Helical Recognition of a Tryptophan-Centred Surface on a COQ9 Family Protein

A tryptophan side chain lying at a helical surface is a distinctive feature for a binder to recognise: broad, aromatic and mostly nonpolar, yet able to form a hydrogen bond through its ring nitrogen. The target here, a COQ9 family protein from an Alphaproteobacteria bacterium, presents such a residue among helices that also carry many basic side chains. The binder is a minibinder of 91 residues. Its structures and its binding outcomes alike were computed from models of the complex; none has been measured.

Target sequence: MTEPNKKMMAEKDAIVEAALTHVPFDGWSWKALEAAAGSRGPAARQAFPGGLLEAAEHLSDWADRRMTAALKEMDMEPMRLRDRLAAGVRGRLEIFRLHREAVRRIATFLTLPGHKGAALKLTWKTVDAIWCGADDRSHEFSHYTKRGLLAPVYATTVLYWLADDSDGFEDTWDYLDRRLAGGLRILEAKTRMEEYIGKIPSPFRLCCRLRKGLNNGTVRP

Starting binder sequence: RRFTPEEIRAVLKEFGGDMDIKTVAAFLLFAFGPTDNPEKVAEALKKVEEAKSDEEIFEILAKIINSSPPESPNLFAAVYEARSEAEEESQ

Here is the predicted structure of the unmutated complex.
């Protein structure tokens, strides 16, 4: 990374992070982003020439990077796959622990006509990052099976979390555990069928290249 | 409620613009799959992986979705409600 690119990334990160305190009052809007930029208010539009949708994509990327860093600090080795996936989803939501109203307003923005495709792509990207952090090498599931399992769990857990008034969001974490258990029973059944047929699992995952480097680094798996 | 392959195609067209149809199908199978019969959903996932046409995928989805317990969250109903809300807001 060149120094100008790191400076631009840091500026974009600072704007979207600071915007979270303005979004409850102003929505996901230029008013919120310009307020977040402070004395550099006009710079917000220059940082996001693709508009409010580009800024939302950057916020999601910023949150994915923070989630991934937090997951690397966890000792996941003794955890079952279900618990690793739950830690990923929980870790993603913890980034926004103090900003639930901002998340609600951003979710409303993403449901506007013309934005649903982007919202799904952001969901796929986040789900892929969670799988990569969970180190799922032992399961060797197809790309679309893994997205299919976790994306509905993640999306409905966000909705549940936004409405949860329980202490420490314990009701949300119980919900998450139930949904993951259901999805993983399906994966286990699929694995048993593949063992009978002798099907060869997919050897690599795009988002897990660094964690699978011990296996083979040449394809960047 | 029963959904025809045509109704399923209509919902998938709303989400399936740039998306891989098999990814959307896997999403729906996990969202609607019976928790009491994971083998049935796993079999459907395998059939989706092996499908050679979108029409085969629509038929696989119709069988699973139409066999879901009535009290299960119905993804098509949820999508249908979200579409209805968006249409009202845009009026």

The tryptophan is W124 of the target. In the starting model, binder residues T23 and F27 on helix 2 and M19 in the preceding loop lay against it. Further along helix 2, binder F30 entered a pocket formed by target residues T145, G148, L149, G183 and I186. Binder helix 3 ran beside a second target segment, where A42 met A189 and K190, E39 paired with R192, and E49 paired with K190. Each mutant below was built on the running best, the most favorable design found up to that point.

1. The first mutant carried F27M, on binder helix 2. F27 had touched target residues W124, A151 and P152, placing one aromatic ring near another. Predicted binding change for F27M: a large increase. The mutant became the running best, and M27 was carried forward. M27 kept all three contacts and added L120 and G148, while binder residues D20 and V24 now also met W124. A plausible reason is that methionine, being slender and flexible, could follow this uneven nonpolar surface more closely than a rigid ring.

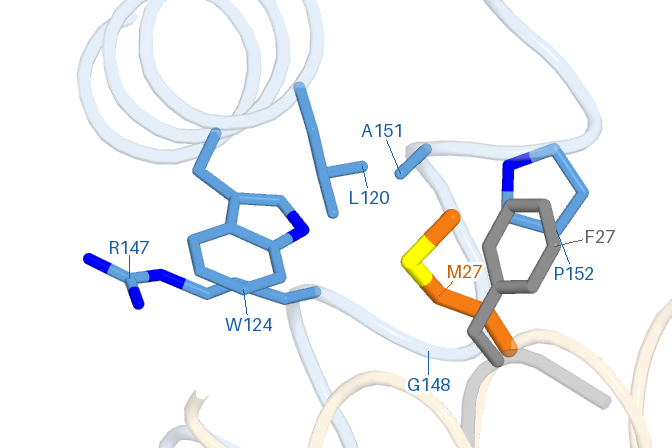
Close-up of F27M with target residues L120, W124, R147, G148, A151 and P152; the old side chain is gray, the new one orange and the target's residues blue. Each close-up shows one of several predicted models, with close polar atoms joined by dashes; some don't hold up in repeat predictions, and the text doesn't count them.

2. The next substitution was D18Y, in the loop before binder helix 2. D18 had formed a salt bridge with target K121. The thing to know about D18Y is that it was predicted to weaken the interaction with the target, so D18 was kept. Y18 rested on target G117 instead. The contacts of binder D20 and V24 with W124 disappeared, as did that of M27 with L120. The likely cause is the loss of a negative charge facing a lysine, which an uncharged tyrosine could not replace.

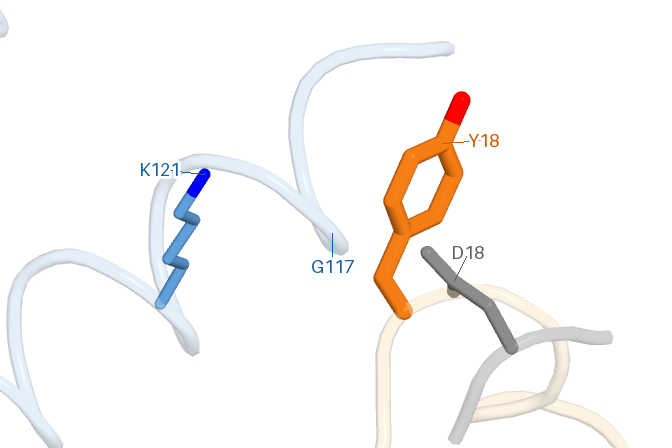
Close-up of D18Y with target residues G117 and K121.

3. K46I came next, on binder helix 3. K46 had lain against target M193, a nonpolar residue with basic K190 nearby. Flag on K46I: possible affinity gain, by prediction a clear one. The mutant became the running best, and I46 was carried forward together with M27. I46 touched K190, M193 and E194, and binder E39 and A42 also gained contact with M193, although F15 lost its contact with L120. It seems likely that a nonpolar side chain suited the methionine better than a charged one did.

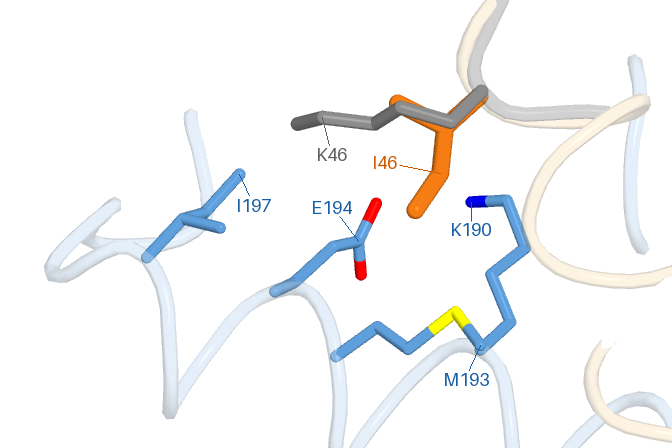
Close-up of K46I with target residues K190, M193, E194 and I197.

4. The same position was then changed by I46P. In the running best, I46 covered target residues K190, M193 and E194 from within binder helix 3. In the I46P mutant, the interaction with the target was predicted to be weakened, and I46 was retained. P46 made no lasting contact with the target. Nearby, binder E49 lost its salt bridge with K190, along with its unfavorable closeness to the like-charged E194; F15 regained L120. Proline cannot supply the backbone hydrogen bond expected inside a helix, so a local disturbance of helix 3 is a reasonable inference.

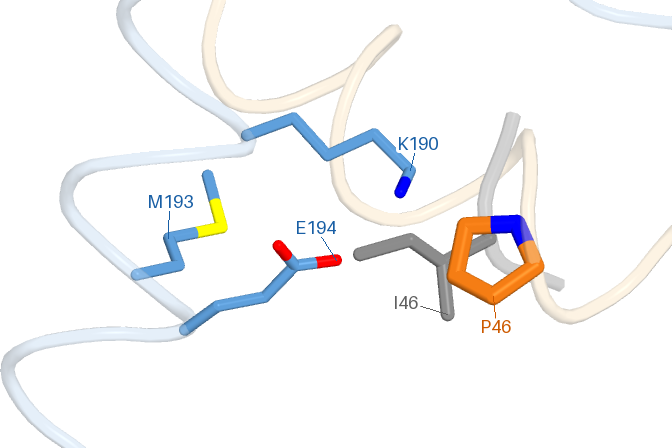
Close-up of I46P with target residues K190, M193 and E194.

5. A42N altered a small residue on the same helix. A42 sat against target residues A189, K190 and M193. After A42N, the binder was expected to show a large loss in affinity relative to the running best, and A42 stayed in place. The model gave no reliable placement for the mutant complex, so no new contacts can be described. Asparagine is larger and more polar than alanine, and may have been poorly accommodated where the small side chain had been, but the missing placement leaves this unproven.

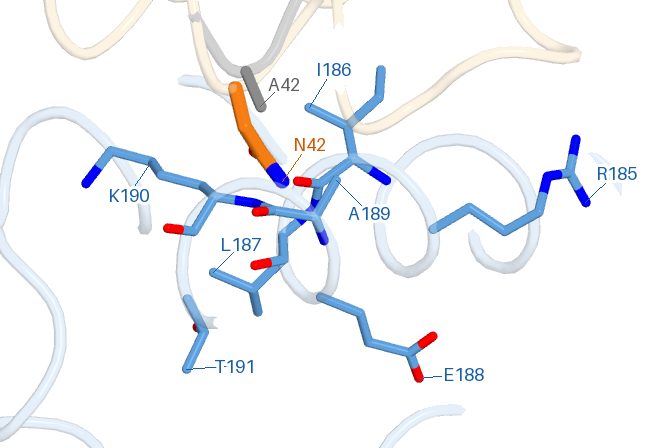
Close-up of A42N, laid onto the earlier design's pose, with target residues R185, I186, L187, E188, A189, K190 and T191.

6. F30W enlarged an aromatic side chain on binder helix 2. F30 filled the pocket lined by target residues T145, G148, L149, G183 and I186. Mutant F30W: predicted affinity loss. F30 therefore remained in the running best. W30 held most of the pocket and reached L187, but gave up T145. Elsewhere, binder K22 lost Y144, T23 lost R147 and V24 lost W124. The bulkier tryptophan probably fitted less well, at the expense of neighbouring contacts.

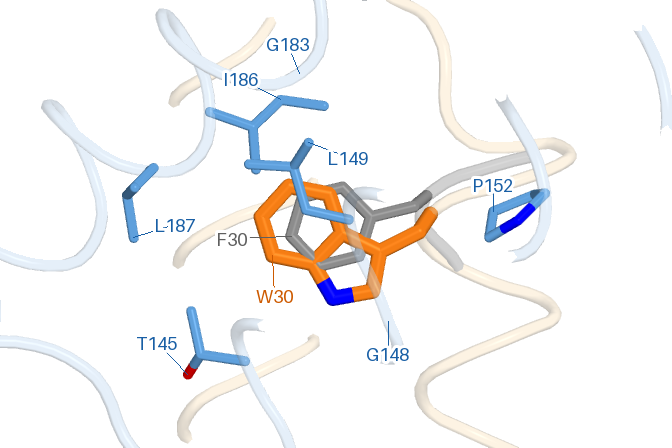
Close-up of F30W with target residues T145, G148, L149, P152, G183, I186 and L187.

7. L45Y placed an aromatic, partly polar side chain on binder helix 3, where L45 had touched target K190. Predicted binding change for L45Y: a large decrease. L45 was kept. Y45 retained K190 and added Y144, while binder F15 gained L120, T23 gained Y144 and L75 gained T156. Against these, K22 lost Y144, F30 lost T145 and I46 lost E194. The exchange of contacts does not account for so large a predicted loss; the greater size of tyrosine may have strained the packing, but this is only a possibility.

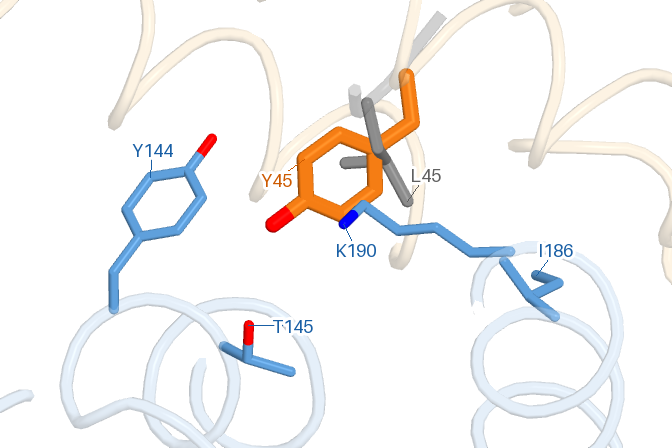
Close-up of L45Y with target residues Y144, T145, I186 and K190.

8. F30N returned to the pocket on binder helix 2, where F30 met T145, G148, L149, G183 and I186 of the target. The thing to know about F30N is that it was predicted to weaken the interaction with the target, and F30 was again retained. N30 contacted only G148, adding a hydrogen bond from its side chain to that residue's backbone. Binder F15 gained L120, while A26 lost Y144. One hydrogen bond probably could not repay the loss of a large nonpolar surface.

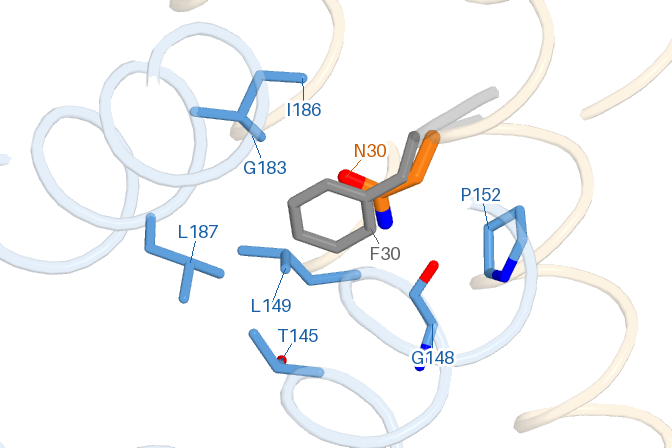
Close-up of F30N with target residues T145, G148, L149, P152, G183, I186 and L187.

9. M19S shortened a side chain in the loop leading into binder helix 2. M19 had lain against target residues K121 and W124. Flag on M19S: possible no-op for affinity, as predicted. The running best was unchanged. S19 kept W124 and formed a hydrogen bond with it, but K121 was lost, as were the contacts of binder V24 with W124 and of M27 with G148. The new polar contact may have offset the reduced packing.

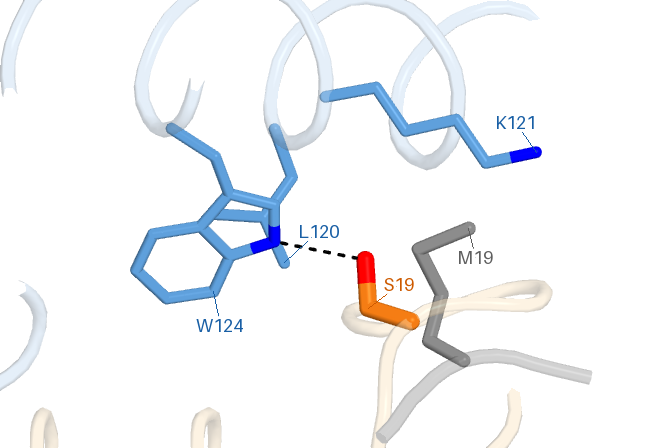
Close-up of M19S, the old binder laid onto the new pose, with target residues L120, K121 and W124.

10. M19Y put an aromatic ring at the same loop position, in place of the methionine that touched K121 and W124. In the M19Y mutant, the interaction with the target was predicted to be preserved, and M19 stayed in the running best. Y19 made no lasting contact with the target, while binder F15 gained L120. The site evidently did not depend strongly on the methionine's own contacts, at least in the model.

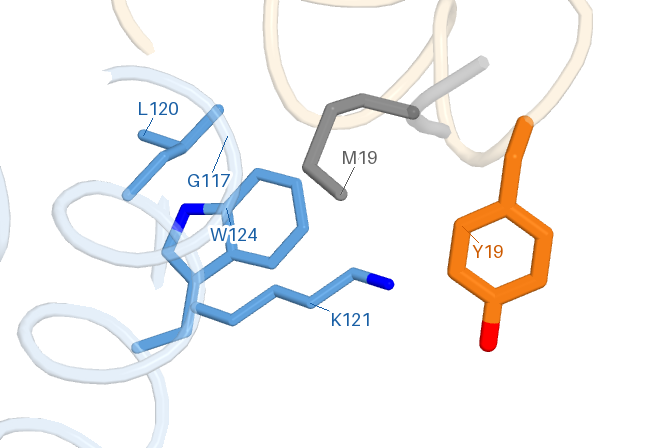
Close-up of M19Y with target residues G117, L120, K121 and W124.

11. E43W exchanged an acidic side chain for a large aromatic one on binder helix 3. E43 had touched target M193. After E43W, the binder was expected to show parity in affinity with the running best, which kept E43. W43 met M193 only marginally, and binder F15 gained L120. The added aromatic surface was thus largely unused against the target, which is consistent with the small effect.

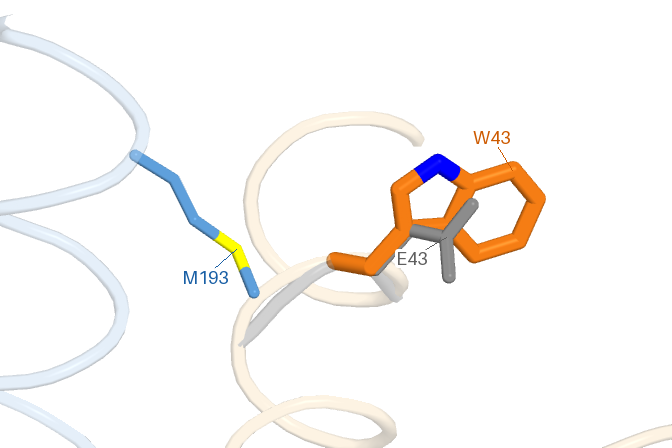
Close-up of E43W with target residue M193.

12. A31E introduced a negative charge on binder helix 2, where A31 had rested on target P152. Mutant A31E: predicted affinity parity. A31 was kept. E31 maintained the contact with P152 and formed a salt bridge with target R179. The charges were well matched, yet no net benefit was predicted; the cost of removing water from both charged groups may have cancelled the gain.

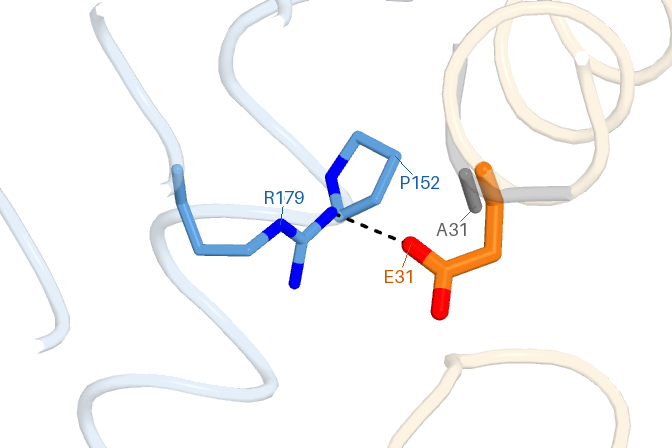
Close-up of A31E with target residues P152 and R179.

13. M19L replaced the loop methionine, with its contacts to K121 and W124, by another nonpolar residue. Predicted binding change for M19L: none. The running best again kept M19. L19 touched target G117 instead of the two former partners, and binder F15 gained L120. That new contact may have compensated for those lost, since all are modest in extent.

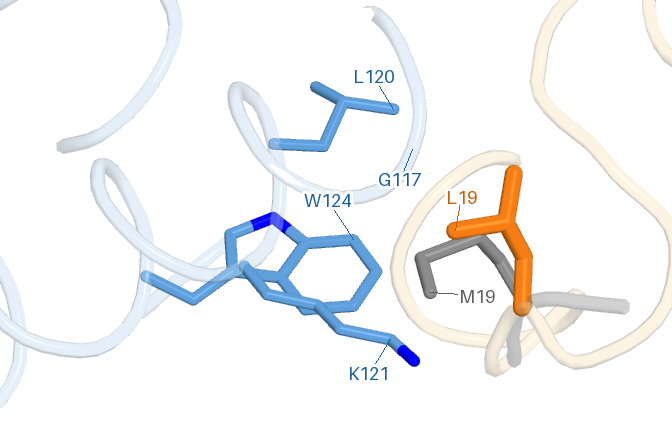
Close-up of M19L with target residues G117, L120, K121 and W124.

14. F30Q placed a longer polar side chain in the pocket that F30 had filled against T145, G148, L149, G183 and I186. The thing to know about F30Q is that it was predicted to weaken the interaction with the target; F30 was retained. The binder shifted in its modelled pose. The Q30 side chain formed a hydrogen bond to the backbone of G148 and touched P152, while the backbones of Q30 and A31 each formed one to target R179. Binder K22 lost Y144, and T23 lost W124 and R147. The new hydrogen bonds probably did not make up for the lost nonpolar packing.

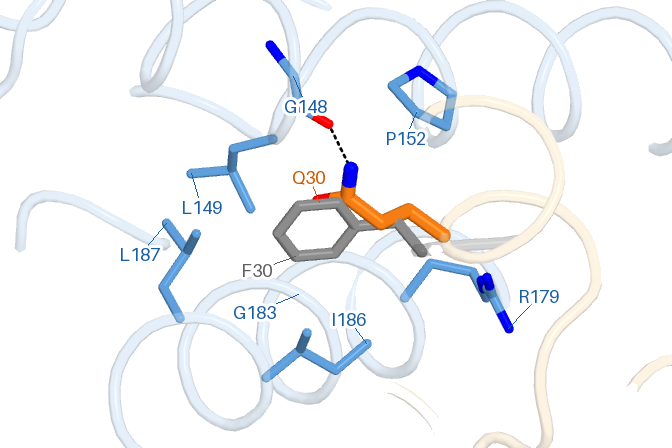
Close-up of F30Q with target residues G148, L149, P152, R179, G183, I186 and L187.

15. M19T set a small, branched, partly polar side chain in the loop, where M19 had met K121 and W124. Flag on M19T: possible no-op for affinity, again a prediction. M19 stayed. T19 kept W124 but not K121, and binder F15 gained L120. The retained contact with the tryptophan, helped by the one at F15, may explain the small effect.

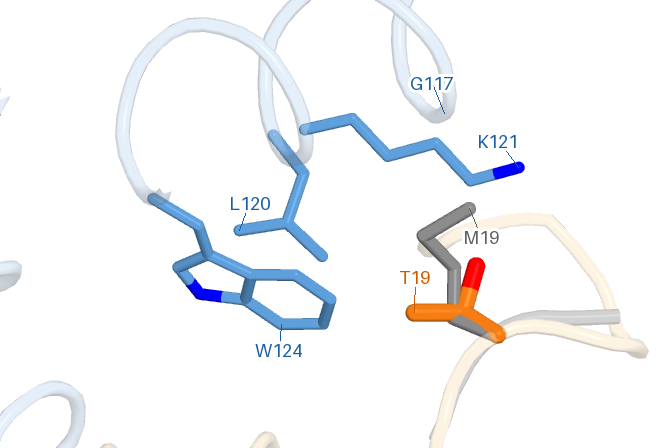
Close-up of M19T with target residues G117, L120, K121 and W124.

The overall best was therefore the mutant combining F27M and K46I, with a large predicted improvement over the starting design.

Final binder sequence: RRFTPEEIRAVLKEFGGDMDIKTVAAMLLFAFGPTDNPEKVAEALIKVEEAKSDEEIFEILAKIINSSPPESPNLFAAVYEARSEAEEESQ

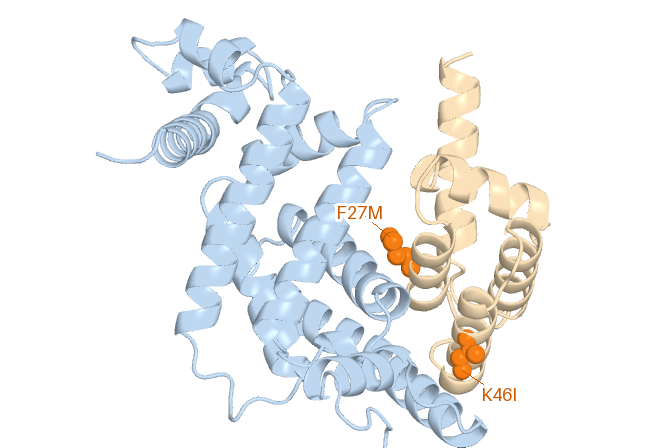
The whole final complex, with the target in pale blue, the binder in pale orange and the side chains that differ from the start shown as orange spheres.

What this target wants from a binder, as far as the predictions show, is two helices with different duties. Helix 2 should offer nonpolar side chains to W124 and the neighbouring pocket. Position 27 favored a flexible methionine over phenylalanine. Position 30 favored phenylalanine: tryptophan, asparagine and glutamine were all predicted to be worse, so both extra bulk and polarity are best avoided there. Helix 3 should set a nonpolar residue at position 46, facing M193, where isoleucine was preferred to lysine and proline was unfavorable. Position 42 appears to need a small residue and position 45 to prefer leucine over tyrosine, though each rests on one substitution whose large predicted loss the contacts do not fully explain.

Acidic residues suit the basic rim of the site. D18 appears worth keeping opposite K121, and in the final model E14, E39, E49 and E50 pair with K116, R192, K190 and K199; those four were not tested by substitution. An added charge is not automatically useful, as A31E showed no predicted gain. Position 19 tolerated serine, tyrosine, leucine and threonine, and position 43 tolerated tryptophan, so these places offer freedom for other design needs more than an evident route to tighter binding.